Reading an antibody interface on PurS

An arginine projects from a strand of PurS, a subunit of phosphoribosylformylglycinamidine synthase, and meets loops from both chains of a designed antibody Fv. What does the surface around it ask of a binder? Every structure and binding outcome here is computed rather than measured.

Target: MYLVKVYVTYKESVLDPQGEAVKGAVHRLGYQNVSEIRIGKYFEIKVTDSNKESVAAEIEEVCDKLLANVNMETYRYEIIEMEDKEQ

Starting design: VH: QVQLVQSGAEVKKPGSSVKVSCKASGYSSSHLRMSWVRQAPGQGLEYLGIIRSVADFTNYNEKFKGRVTITADKSTSTAYMELSSLRSEDTAVYYCARFNPNAIDEVEGEFVWGQGTMVTVSS VL: DVVMTQSPLSLPVTLGQPASISCRSSQSLVDPLGVTLLYWFQQRPGQSPRRLIYEVSKRFSGVPDRFSGSGSGTDFTLKISRVEAEDVGVYYCMQGLDDSLTFGQGTKLEIK

Numbering is sequential along each chain, not an antibody scheme. Binder residues are marked VH or VL, and unmarked residues are the target's. Each variant is compared with the baseline, the best design so far, and only improvements carry forward.

Problem: Suppose VH carries A to S at position 55 and V to I at position 107. Is it a poorer predicted binder?

Solution: No, it is about as good. VH S55 keeps alanine's contacts with D64 and V70, while VH I107 reaches beyond A56 to K52 and E53 on the target's helix. The wider contact brings no net gain.

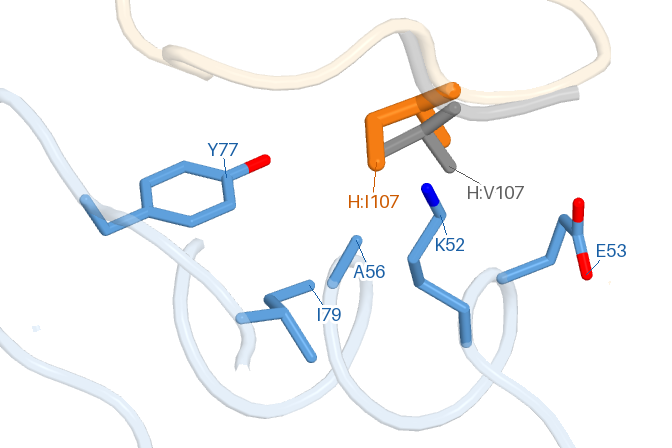
VH V to I at position 107 near K52, E53 and A56, with the old side chain gray, the new orange and target residues blue. Here and below, any dashes link polar atoms that lie close in one sampled model; the text goes by what most predictions agree on, which may be fewer bonds.

Problem: Does A to I at VH position 55 hurt or help predicted binding?

Solution: It hurts. This CDR-H2 residue adds K65 to its contacts with D64 and V70, but VL P32 loses K11 and VL L33 loses Y75. Since serine was tolerated, the branched bulk may be nudging the Fv out of place.

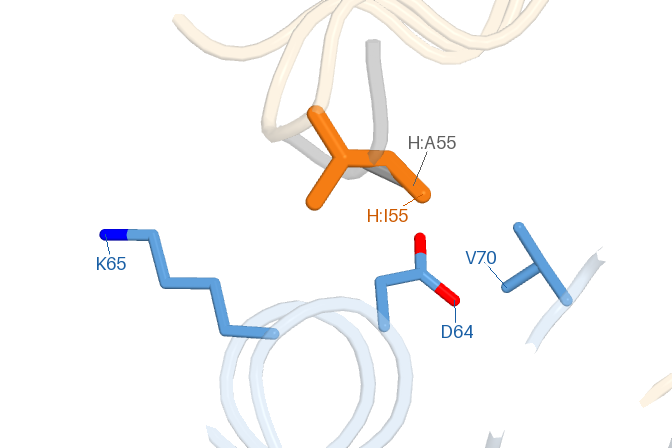
VH A to I at position 55 beside D64, K65 and V70.

Problem: Does S to G at VH position 28 weaken or strengthen the modelled association?

Solution: It does neither. The CDR-H1 serine only grazes E53, S54 and A57, and glycine makes no lasting contact, so there seems little to lose.

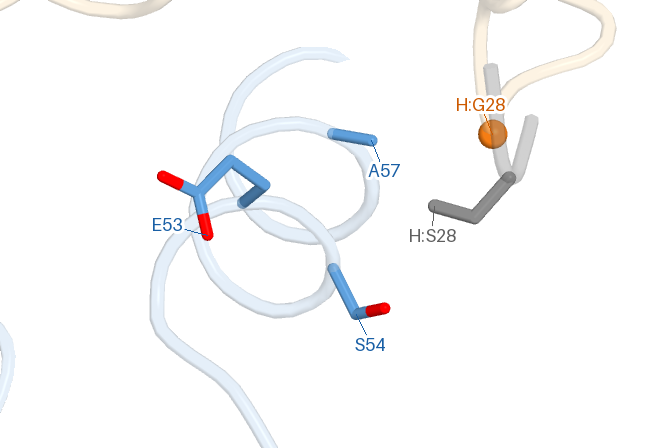
VH S to G at position 28 near E53, S54 and A57.

Problem: Is D to H at VH position 105 an improvement in predicted binding?

Solution: No, it is neither better nor worse. Histidine removes a CDR-H3 negative charge near the acidic E78 and rests against K52 and I79. That looks attractive, though VL P32 also loses K11, which may offset it.

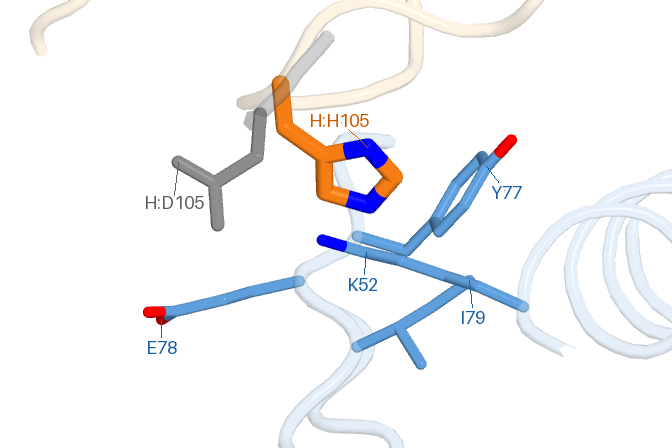
VH D to H at position 105 with K52, E78 and I79.

Problem: Suppose VH carries R to N at position 52 and N to R at position 102. Is poorer binding expected?

Solution: Yes, far poorer. In the baseline, VH R52 forms a salt bridge with D64 and touches V70, while VH N102 hydrogen bonds to the backbones of Y75 and Y77. The variant cannot be placed reliably on the target, so its contacts are unknown, and neither substitution can be blamed alone.

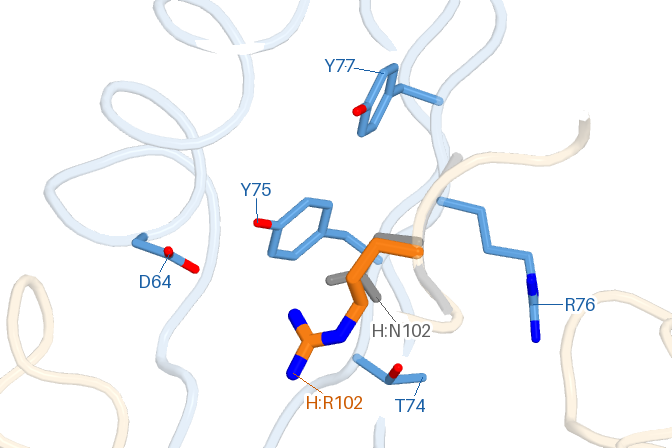
VH N to R at position 102 with D64 and residues T74 to Y77.

Problem: Do V to A at VH position 54 and G to L at VL position 96 together hurt or help predicted binding?

Solution: They help, and both enter the baseline. The smaller VH A54 keeps E61 and K65 but lets go of D64. VL position 96, in CDR-L3, has no persistent target contact before or after. Elsewhere, VH S29 gains A57 and VL D98 gains E12. The loops may settle differently, but the credit cannot be divided.

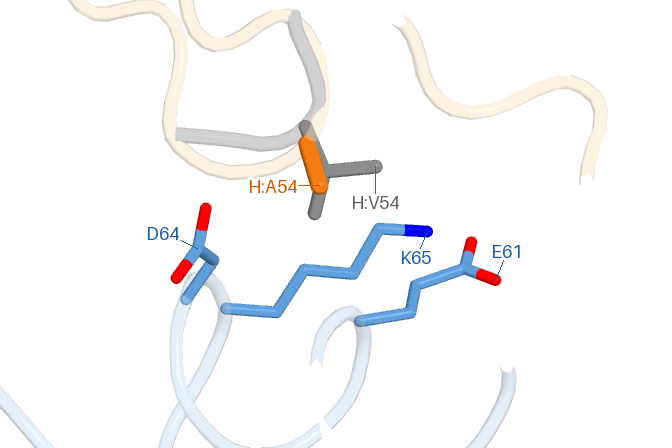
VH V to A at position 54 beside E61, D64 and K65.

Problem: Does E to Q at VL position 55 weaken or strengthen the computed association?

Solution: Neither. The neutral glutamine gives up a CDR-L2 salt bridge to R76, but VL D31 forms one instead and VL L37 also meets the arginine. These neighbours plausibly compensate.

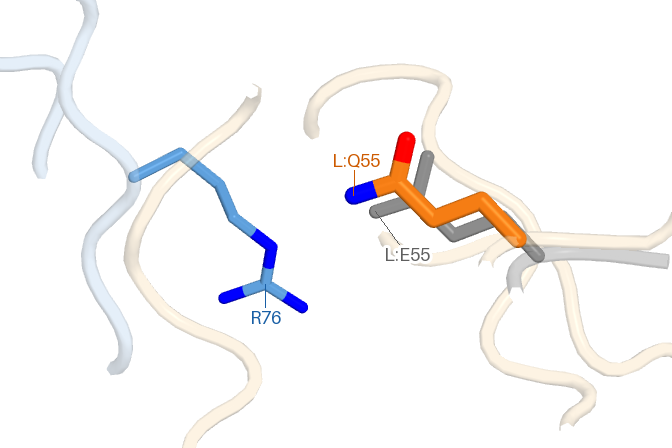
VL E to Q at position 55 near R76.

Problem: Does P to M at VL position 32 improve predicted binding?

Solution: No, it stays level. The CDR-L1 proline lies against T9, K11, E12 and R38. Methionine packs only against T9 but adds a backbone hydrogen bond to E12, apparently an even trade alongside other shifts.

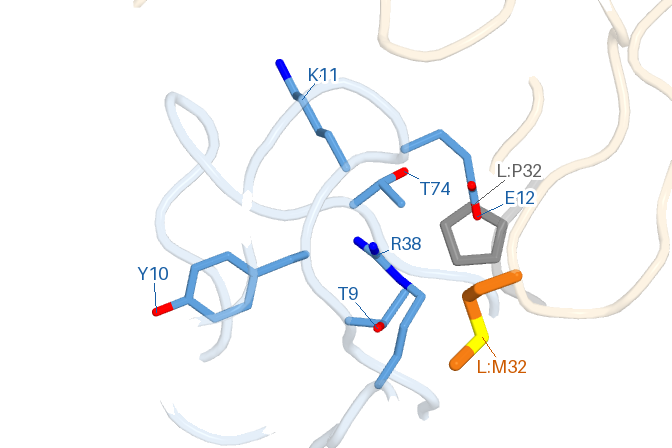
VL P to M at position 32 with T9, K11, E12 and R38.

Problem: Suppose V to I at VH position 107 comes alone. Is the design a poorer predicted binder?

Solution: No, it is much as before. Isoleucine keeps A56 and adds K52, while VH S29 loses A57. The extra carbon fits in CDR-H3 without evident benefit.

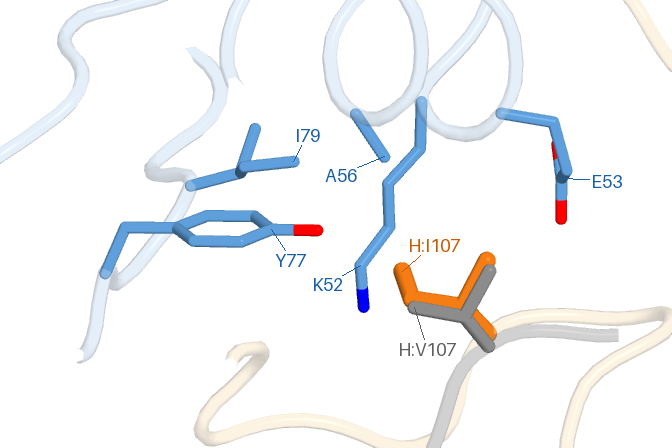
VH V to I at position 107 beside K52, E53 and A56.

Problem: Do A to L at VH position 103 and V to W at VL position 35 hurt or help modelled binding?

Solution: Neither. VH L103 extends from Y77 to I79, and VL W35 leans on R76 as valine did. E60 loses its hydrogen bond from VH N100 but gains VH H31 and VH R33 as partners. The larger side chains seem merely tolerated.

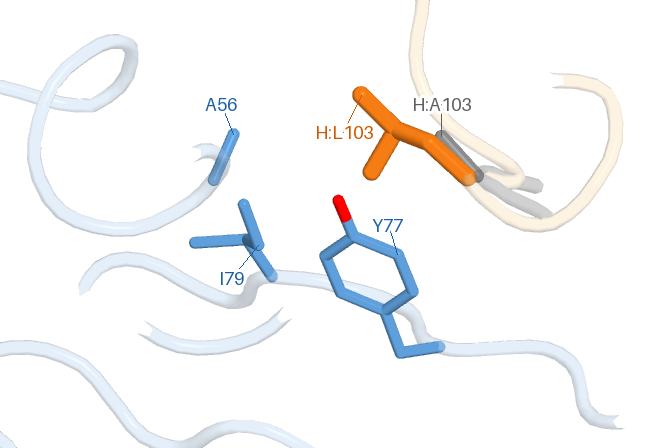
VH A to L at position 103 with A56, Y77 and I79.

Problem: Does L to F at VL position 33 weaken or strengthen the predicted association?

Solution: It strengthens it and joins the baseline. The CDR-L1 leucine touches Y7, T9, Y75 and R76. Phenylalanine retains these and adds V8 and T74. Its broad, flat ring probably covers the two target strands more completely.

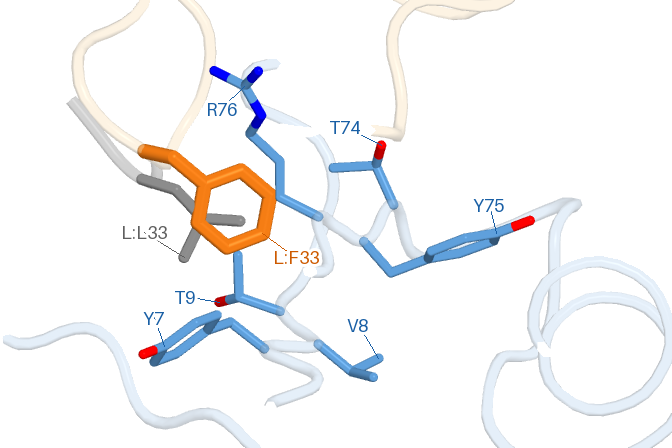
VL L to F at position 33 against Y7 to T9 and T74 to R76.

Problem: Is D to L at VL position 98 an improvement in computed binding?

Solution: No, nor is it a setback. The CDR-L3 aspartate contacts K11 and hydrogen bonds to S13, whereas leucine just brushes S13. Those contacts with the target's loop appear dispensable.

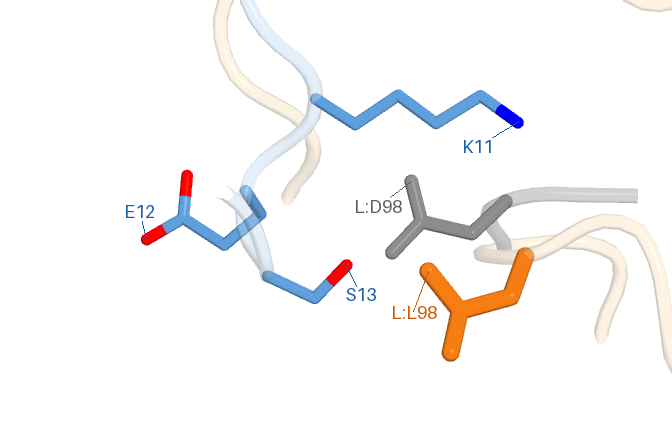
VL D to L at position 98 near K11, E12 and S13.

Problem: Suppose VH carries N to A at position 100. Is poorer binding predicted?

Solution: No, better, and this becomes the baseline. Alanine surrenders asparagine's hydrogen bond to E60, but VH R98, also in CDR-H3, now forms a salt bridge with that glutamate. VH Y27 gains packing against A57 and VH H31 against D64, although VH A54 loses its helix contacts. The smaller residue may make room for a charged partner that suits E60 better.

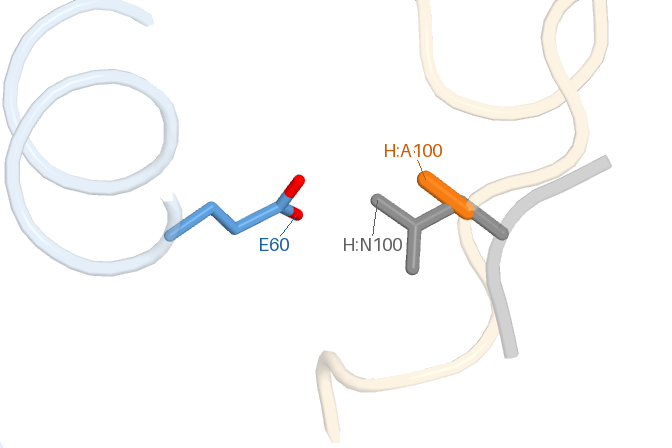
VH N to A at position 100 beside E60.

Problem: Does F to G at VL position 33 hurt or help predicted binding?

Solution: It hurts greatly. Without a side chain, the packing across both strands shrinks to glancing contact with Y7 and R76, and VH H31 loses D64 too. Glycine, leucine and phenylalanine together suggest that this patch rewards hydrophobic coverage.

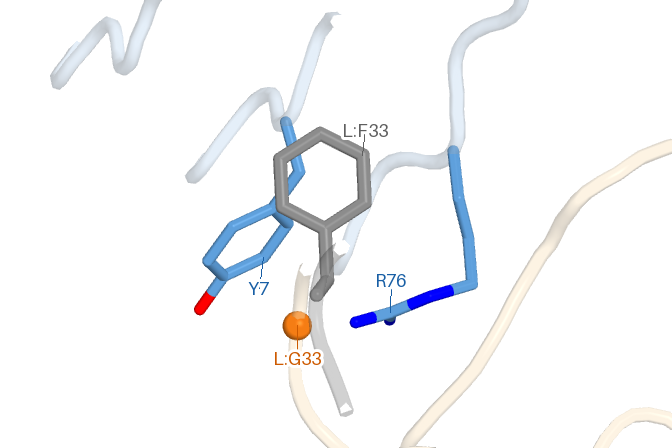
VL F to G at position 33 near Y7 and R76, with the old binder overlaid on the new pose.

Problem: Does E to D at VL position 55 weaken or strengthen the modelled association?

Solution: It does neither. The shorter acid scarcely reaches R76, and VL D31 again supplies the salt bridge. The arginine seems content with either partner.

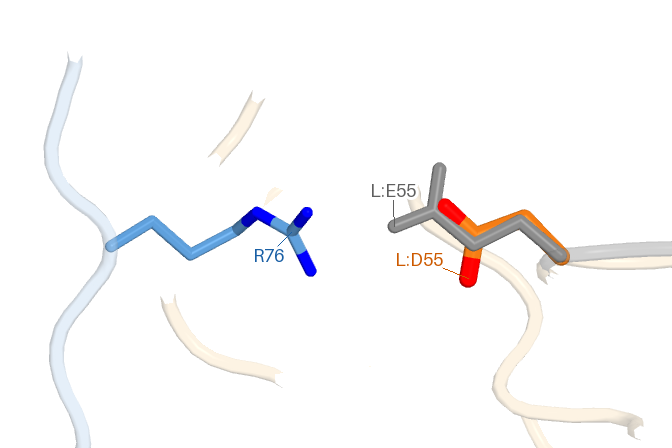
VL E to D at position 55 near R76.

Problem: Do S to N at position 28 and N to L at position 102, both in VH, improve predicted binding?

Solution: No, they bring a large regression. VH N28 remains peripheral. VH L102 keeps the backbone pairing with Y77 and packs against E60, Y75 and Y77, but its nonpolar side chain cannot hydrogen bond to the Y75 backbone. New salt bridges from VH R33 to E60 and D64 do not rescue it. Since VH position 28 tolerated glycine, the lost hydrogen bond is the likelier cause, though no variant isolates it.

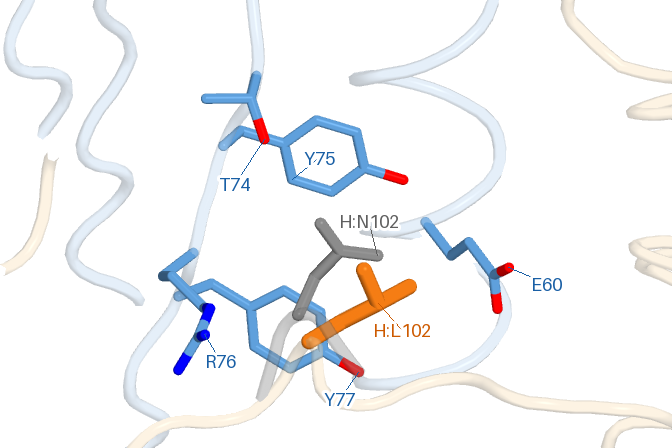
VH N to L at position 102 with E60 and residues T74 to Y77.

The best design combines V to A at position 54 and N to A at position 100 in VH with L to F at position 33 and G to L at position 96 in VL. Its interface is confidently modelled, and its predicted binding is far better than the start's.

Final design: VH: QVQLVQSGAEVKKPGSSVKVSCKASGYSSSHLRMSWVRQAPGQGLEYLGIIRSAADFTNYNEKFKGRVTITADKSTSTAYMELSSLRSEDTAVYYCARFAPNAIDEVEGEFVWGQGTMVTVSS VL: DVVMTQSPLSLPVTLGQPASISCRSSQSLVDPFGVTLLYWFQQRPGQSPRRLIYEVSKRFSGVPDRFSGSGSGTDFTLKISRVEAEDVGVYYCMQLLDDSLTFGQGTKLEIK

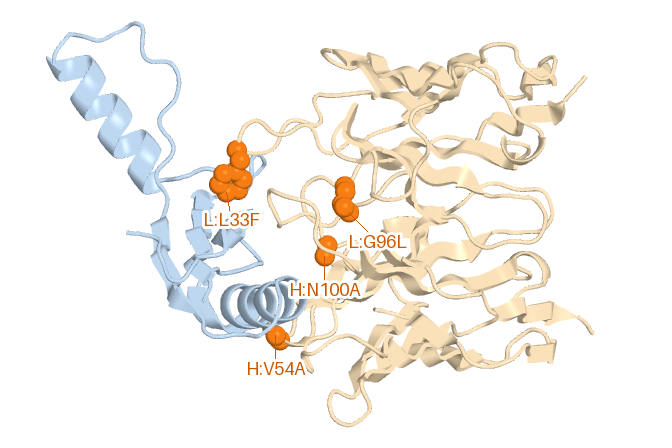
The final complex, with the target pale blue, the binder pale orange and side chains that differ from the start as orange spheres.

On the target's strands, the predictions favor a broad aromatic side chain at VL position 33, and CDR-H3 pairing with the Y77 backbone through VH N102 and VH I104. Asparagine at VH position 102 looks worth keeping for its bond to Y75, although both replacements came with a second substitution. R76 consistently has an acidic partner, but that need not be VL E55.

On the helix, they favor designs with arginines facing the acids, VH R52 at D64 and VH R98 at E60, and small residues at VH positions 55 and 100. VH A54 and VL L96 are supported only as a pair. They argue against branched bulk at VH position 55, stripping the side chain from VL position 33, and expecting a gain simply from extra contacts at VH positions 103, 105 or 107.